# A nanobody against a RelE/ParE family toxin

The nanobody covers a surface where a helix lies beside a strand, with hydrophobic side chains in the middle and charged ones around the rim. This surface belongs to a type II toxin-antitoxin system RelE/ParE family toxin from Bacteroidota.

Target sequence: MEQADRYFNLILDEIEYLAEYPEHGEDYSQIKKEYFRSRIKSHFIFYKINSKIEGIEVIRILHQRMDLESRIYD

Starting binder: QVQLQESGGGLVQPGGSLRLSCAASGSVSGIIYRGWYRQPPGKQREWVATILSSDNIFYADSVKGRFAISRDNAKNTVYLQMNDLKPEDTAVYYCNALRGRSKSWGQGTQVTVSS

Modelled complex:
């Protein structure tokens, strides 16, 4: 039985963790300026640090089987 | 701080529709996500749907195909369109938002689907 609800709650928990500890994600700036990413299960969370509110700005969440490079530029 | 207010709840027959609204006020810039949860009678609160600032949308399996979350940024309002309602959808519906490191919750709106 797929537990999509538990899977999504893991994604939300990771977003909340990254809001608390923005620098714990992977620095992705060499590929896309100011981007960070974090992997949770089969998804990547792409975000920027927003120091004005002491948190993050989530840019995209992409499944790892998608063409990540073309999706980031959308 | 973000303040949230739900509206649109009520009594509806099975198969009917309702649209819930969640208006946000206060410090609304920088919201990372907005979502809907519900608490059925005598049960724990459960997740329903979430919309991210990136426009990614996720639904609980129990509501996929029947509920639709949407956002009107000009009104700082998130909606939950609920179609084909069933008695098991009866619950207090809460909206929430994450801004920075803070989560905010509304007070809830009752939805009752009478069999």

All structures and binding effects here are computed predictions, not laboratory measurements. Residues are numbered sequentially along each chain, without an antibody numbering scheme. Replacements are always in the binder, and each variant is compared with the parent sequence, the best design up to that point.

## G30F and L52G

Q: Gly30 in CDR1 grazes target Ile53, and Leu52 in CDR2 rests on target Ile15 and Ile61. Does G30F with L52G make the binder bind better?

A: No, predicted binding is far worse, and no reliable pose emerges. Removing the leucine side chain may leave a hydrophobic gap.

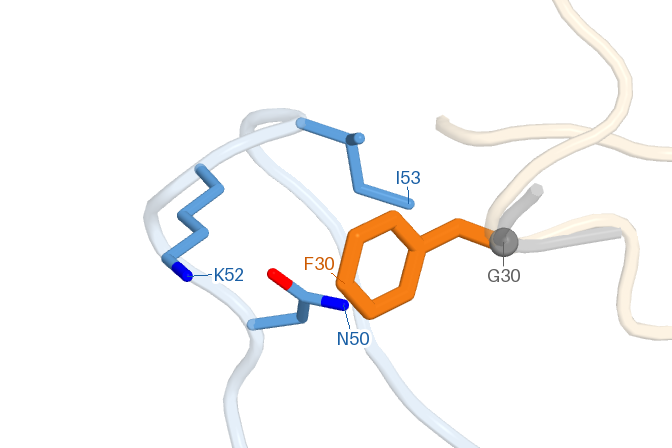
G30F laid onto the earlier pose near target Asn50, Lys52 and Ile53, with the old side chain gray, the new one orange and target residues blue. The close-ups each come from a single predicted structure, whose polar contacts are dashed; the text follows the consensus of the predictions, so the two can differ.

## G30F and S54M

Q: Gly30 brushes target Ile53, while Ser54 in CDR2 meets target Val58 and Ile59. Does G30F with S54M weaken or strengthen the grip?

A: Neither, the predicted grip is essentially unchanged. Phe30 reaches target Ile53 and Glu57, while Met54 finds no lasting partner. Since Phe30 is tolerated here, L52G probably caused the previous loss.

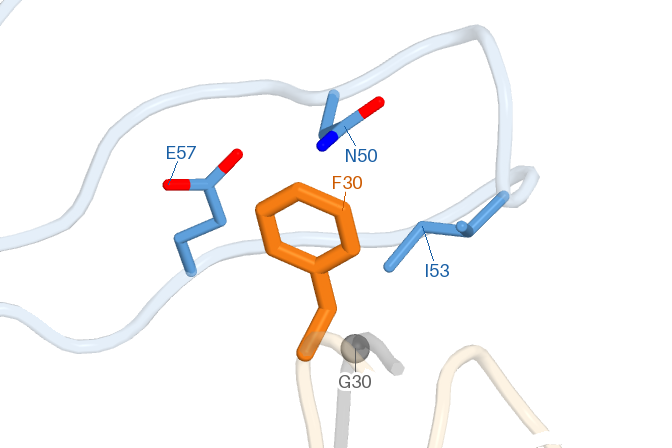
G30F beside target Asn50, Ile53 and Glu57.

## S53R and F58T

Q: In CDR2, Ser53 hydrogen-bonds to the backbone of target Val58, and Phe58 lies against target Phe8 and Ile61. Do S53R and F58T improve affinity?

A: No, predicted affinity is steady, but the binder sits differently. Arg53 forms a salt bridge with target Asp13, and Thr58 hydrogen-bonds to target Tyr17. This says little about either replacement in the original pose.

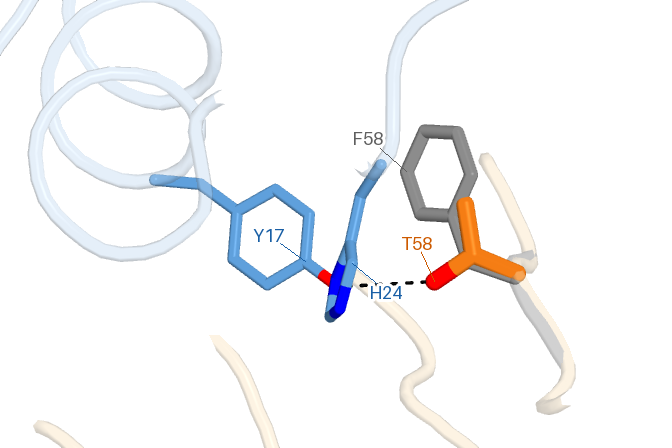
F58T near target Tyr17 and His24, with the old binder laid onto the new pose.

## F58I and R101E

Q: Phe58 spans target Phe8 and Ile61, and Arg101 in CDR3 forms a salt bridge with target Glu20. Are F58I and R101E likely to strengthen binding?

A: No, they are predicted to weaken it. Ile58 keeps only target Phe8, and Glu101 puts a negative charge beside target Glu20. Both lost packing and repulsion could contribute.

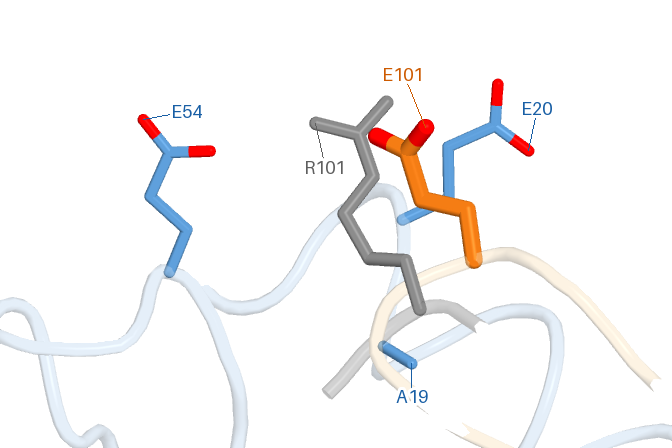
R101E beside target Ala19, Glu20 and Glu54.

## S29R and S54N

Q: Ser29 in CDR1 has no stable contact, and Ser54 touches target Val58 and Ile59. What do S29R and S54N do to affinity?

A: Nothing meaningful; computed affinity holds steady. Arg29 only skims target Ile53. Asn54 gains a backbone hydrogen bond to target Ile59 but leaves Val58, perhaps an even trade.

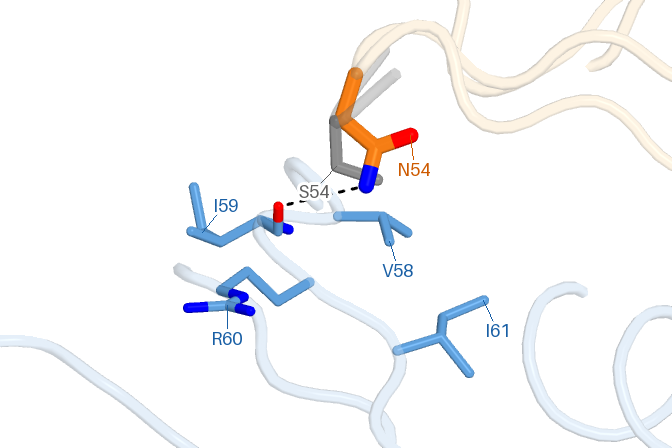
S54N beside target Val58, Ile59, Arg60 and Ile61.

## F58L and L98V

Q: Phe58 contacts target Phe8 and Ile61, and Leu98 in CDR3 leans on target Glu16. Is the F58L, L98V variant worse at binding than the parent sequence?

A: Yes, it is predicted to be worse. Val98 still meets target Glu16, but Leu58 loses target Ile61. Leucine may be too small to stand in for the ring.

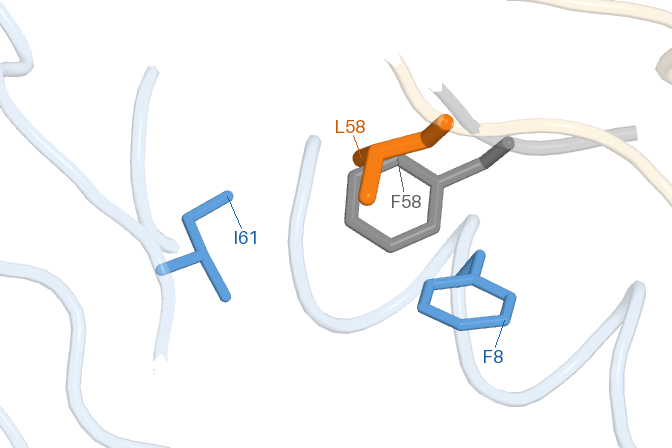
F58L beside target Phe8 and Ile61.

## F58L and R101L

Q: Phe58 bridges target Phe8 and Ile61, and Arg101 pairs with target Glu20. Does F58L with R101L make the binder bind better?

A: No, modelled binding is worse. Leu58 again misses target Ile61, while Leu101 touches target Ala19 and Glu20 but cannot form a salt bridge. Either loss could be responsible.

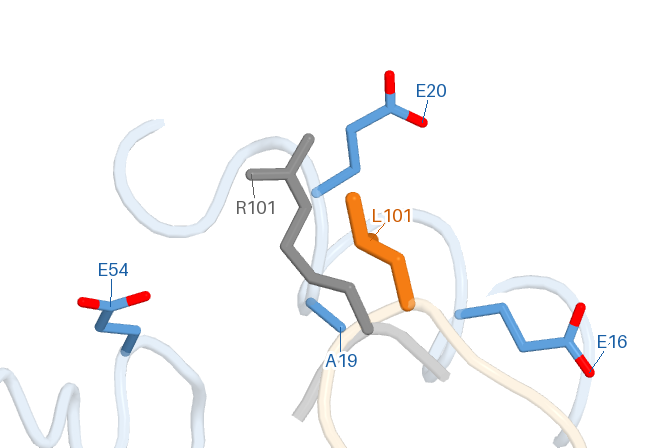
R101L beside target Glu16, Ala19, Glu20 and Glu54.

## I32L and S54A

Q: Ile32 in CDR1 sits against target Val58, and Ser54 against target Val58 and Ile59. Do I32L and S54A weaken or strengthen the grip?

A: They weaken the predicted grip, leaving no dependable pose. Position 54 has tolerated other replacements, so the altered branching at 32 is the likelier cause.

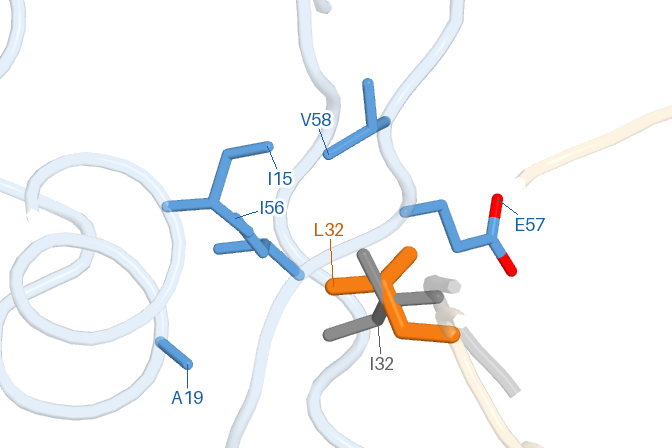
I32L with target Ile15, Ala19, Ile56, Glu57 and Val58.

## V28T and L52F

Q: Val28 in CDR1 has no regular partner, and Leu52 touches target Ile15 and Ile61. Do V28T and L52F improve affinity?

A: No, predicted affinity is steady. Thr28 stays unengaged, while Phe52 adds target Phe8 and Val58 to the leucine's partners. The contacts do not explain why this brings no gain.

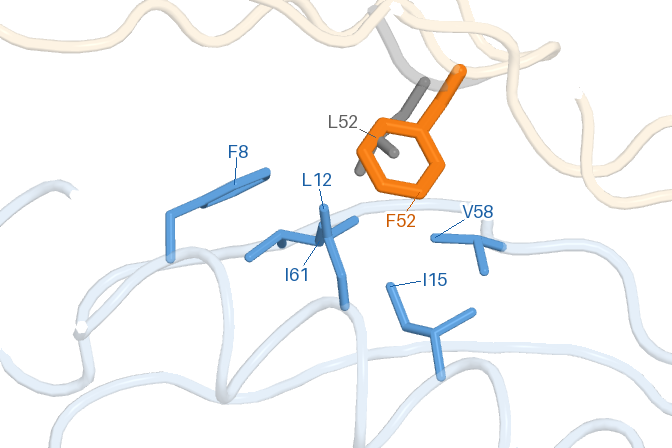
L52F among target Phe8, Leu12, Ile15, Val58 and Ile61.

## S29L and N56E

Q: Ser29 makes no lasting contact, while Asn56 in CDR2 touches target Ile61 and hydrogen-bonds to its backbone. Are S29L and N56E likely to strengthen binding?

A: Yes, binding is predicted to improve, and both replacements enter the parent sequence. Glu56 keeps the hydrogen bond and also lies against target Arg60, whose positive charge plausibly suits it. Leu29 just reaches target Ile53. Their contributions cannot be separated.

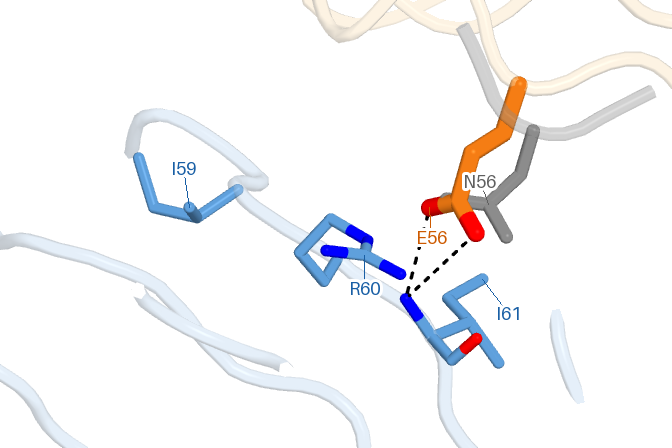
N56E beside target Ile59, Arg60 and Ile61.

## I32Y and T50I

Q: Ile32 touches target Val58, and Thr50 in CDR2 touches target Phe8. What do I32Y and T50I do to affinity?

A: They lower predicted affinity sharply, and the model finds no convincing pose. Larger side chains may crowd the hydrophobic center, though either could be at fault.

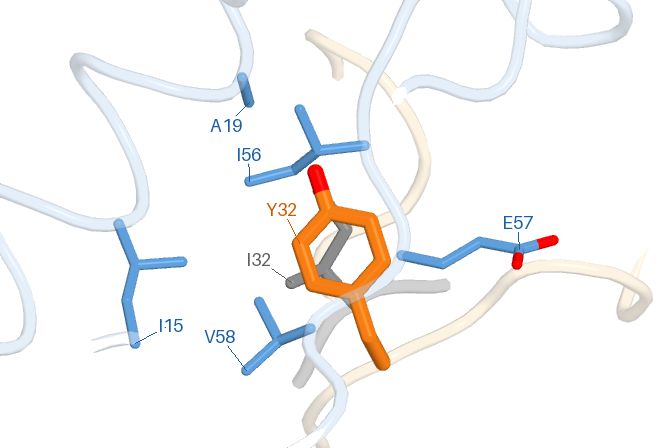
I32Y with target Ile15, Ala19, Ile56, Glu57 and Val58.

## Y59F

Q: Tyr59 in CDR2 makes only glancing contact with target Asp5. Is the Y59F variant worse at binding than the parent sequence?

A: No, it is predicted to be equivalent. Phe59 has no persistent target contact, so the hydroxyl seems dispensable.

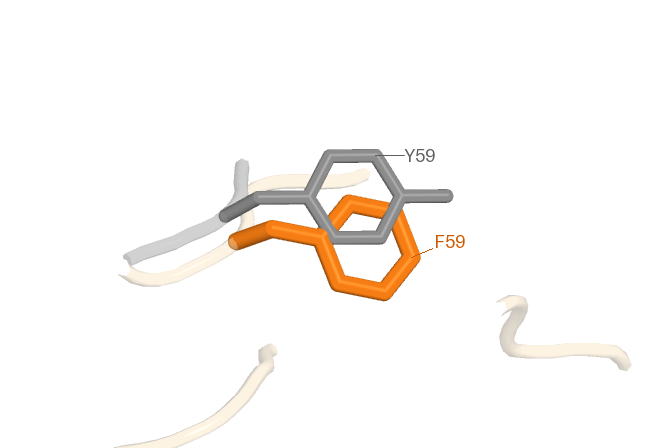
Y59F, with no target residue close enough to draw.

## I32M

Q: Ile32 rests on target Val58 in the strand. Does I32M make the binder bind better?

A: No, predicted binding is worse. Met32 reaches target Ile15, Ala19 and Ile56 but gives up Val58. This single replacement suggests that isoleucine's compact, branched shape matters more than extra reach.

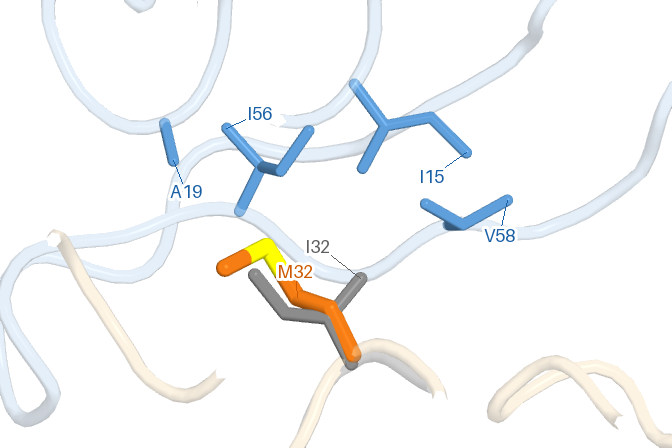
I32M among target Ile15, Ala19, Ile56 and Val58.

## L98R and G100V

Q: In CDR3, Leu98 meets target Glu16, and Gly100 lightly touches target Ala19 and Glu54. Do L98R and G100V weaken or strengthen the grip?

A: They greatly weaken the predicted grip, and no trustworthy pose remains. Arginine may fit poorly at 98 despite the nearby acid, or branched valine may strain the loop.

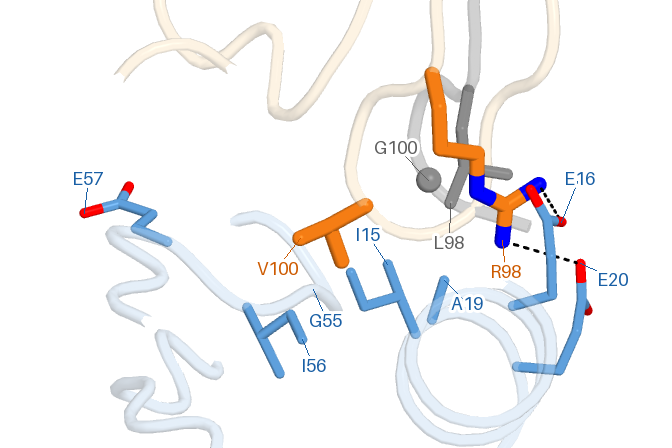
L98R and G100V with target Ile15, Glu16, Ala19, Glu20, Gly55, Ile56 and Glu57.

## T50F and F58V

Q: Thr50 and Phe58 both contact target Phe8, and Phe58 also reaches target Ile61. Do T50F and F58V improve affinity?

A: No, computed affinity drops. Phe50 turns to target Leu12, and Val58 retains only target Phe8. A ring at 50 apparently does not make up for the one removed at 58.

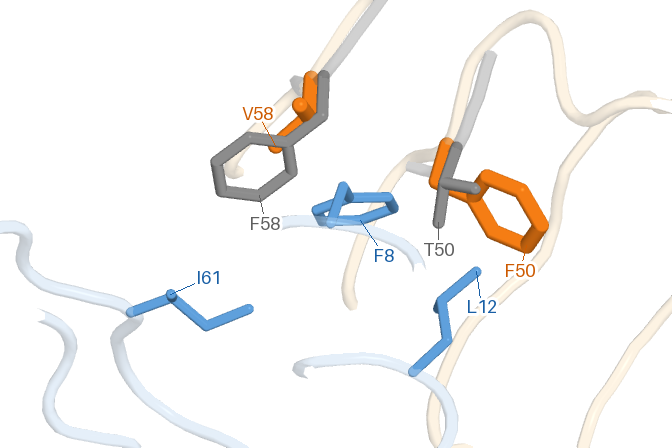
T50F and F58V beside target Phe8, Leu12 and Ile61.

## L52F and S102T

Q: Leu52 now touches only target Ile61, and Ser102 in CDR3 has no steady partner. Are L52F and S102T likely to strengthen binding?

A: Yes, predicted binding improves, and both join the parent sequence. Phe52 spans target Phe8, Ile15, Val58 and Ile61, while Thr102 stays unengaged. Fuller hydrophobic packing is a plausible reason, but L52F with V28T was neutral earlier, so the changed parent or Thr102 may matter too.

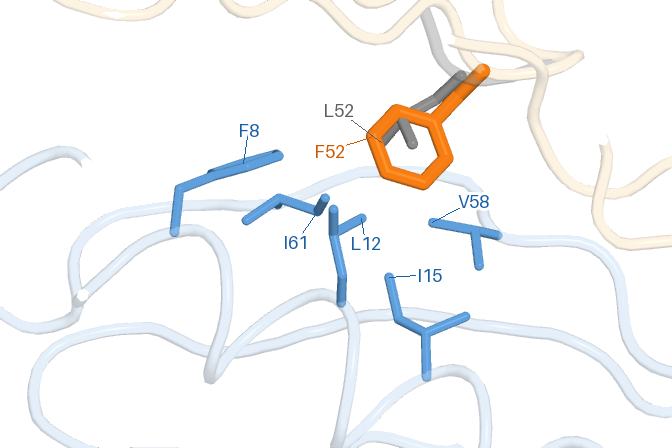
L52F among target Phe8, Leu12, Ile15, Val58 and Ile61.

## I32F and L98A

Q: Ile32 now lies against target Ile56 and Val58, and Leu98 against target Glu16. What do I32F and L98A do to affinity?

A: They lower predicted affinity substantially. Phe32 trades the strand for target Ile15 and Ala19 on the helix, and Ala98 loses contact. The salt bridge from binder Arg101 to target Glu20 also disappears, suggesting wider disruption.

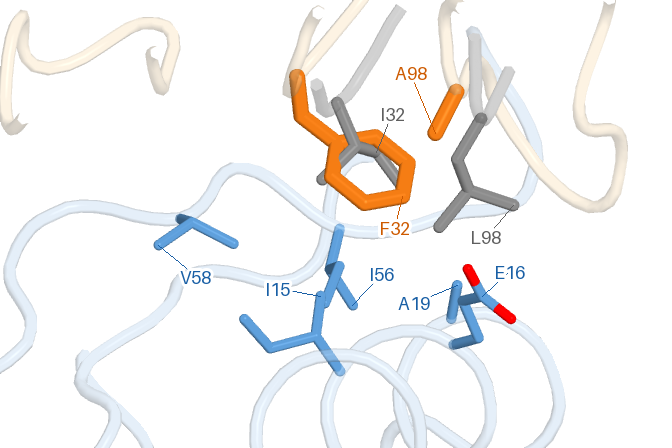
I32F and L98A with target Ile15, Glu16, Ala19, Ile56 and Val58.

## G100R

Q: Gly100 only grazes target Ala19 and Glu54. Is the G100R variant worse at binding than the parent sequence?

A: No, it is predicted to be better and becomes the parent sequence. Arg100 forms a salt bridge with target Glu54 and hydrogen-bonds to the backbone of target Ile53. Its length and positive charge seem well matched to this acidic edge.

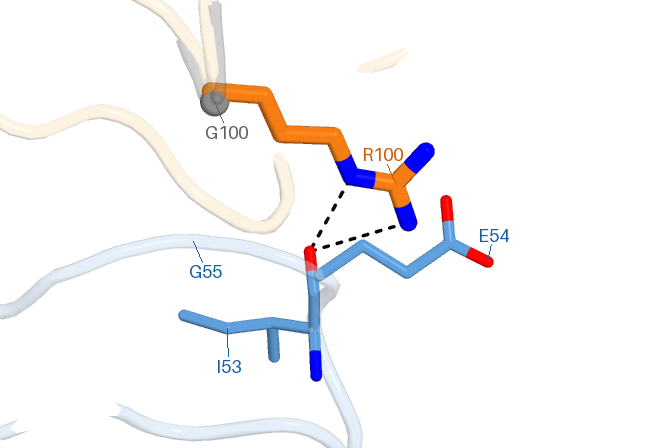
G100R beside target Ile53, Glu54 and Gly55.

## Y33W and S54N

Q: Tyr33 in CDR1 covers target Leu12 and Ile15, and Ser54 touches target Ile59. Does Y33W with S54N make the binder bind better?

A: No, modelled binding is worse. Asn54 hydrogen-bonds to the backbone of target Ile59, but Trp33 keeps only target Leu12, and binder Ile32 loses target Ile56 and Val58. S54N was tolerated earlier, so tryptophan's bulk is the likelier cause.

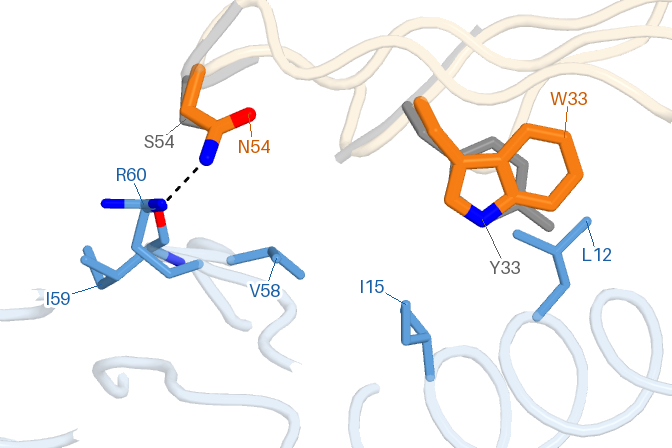
Y33W and S54N with target Leu12, Ile15, Val58, Ile59 and Arg60.

## What this target wants from a binder

The best design carries S29L, L52F, N56E, G100R and S102T. It is predicted to bind far better than the starting binder, with moderate confidence in the modelled interface.

Final binder: QVQLQESGGGLVQPGGSLRLSCAASGSVLGIIYRGWYRQPPGKQREWVATIFSSDEIFYADSVKGRFAISRDNAKNTVYLQMNDLKPEDTAVYYCNALRRRTKSWGQGTQVTVSS

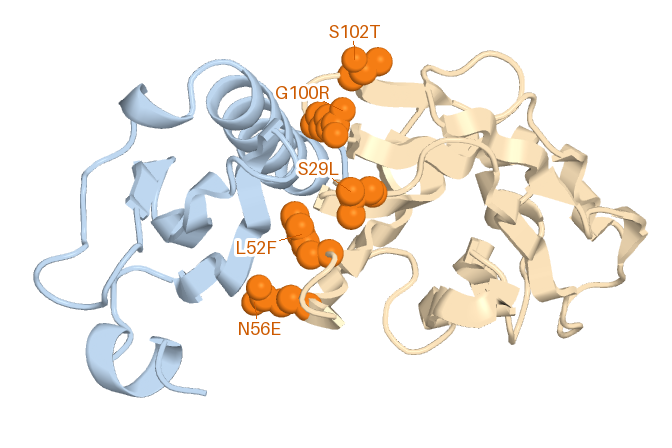
The final complex, with the target pale blue, the binder pale orange and side chains that differ from the start as orange spheres.

The predictions favor a closely fitted hydrophobic center. Binder Phe52 and Phe58, joined by framework Trp47, gather around target Phe8, and both phenylalanines reach target Ile61. Binder Tyr33 covers target Leu12 and Ile15, while branched Ile32 fits target Ile56 and Val58.

At the rim, they favor complementary charges. Binder Glu56 forms a salt bridge with target Arg60 in the final model, Arg100 with target Glu54, and Lys103 with target Glu16, which binder Leu98 also touches. Binder positions 54 and 59 appear more forgiving.

The predictions argue against replacing Ile32, stripping the side chain from 52, or putting a smaller aliphatic residue at 58. Variants that enlarge Tyr33 or replace Thr50, Leu98 or Arg101 also fare worse, although each of those carries a second replacement that may share the blame.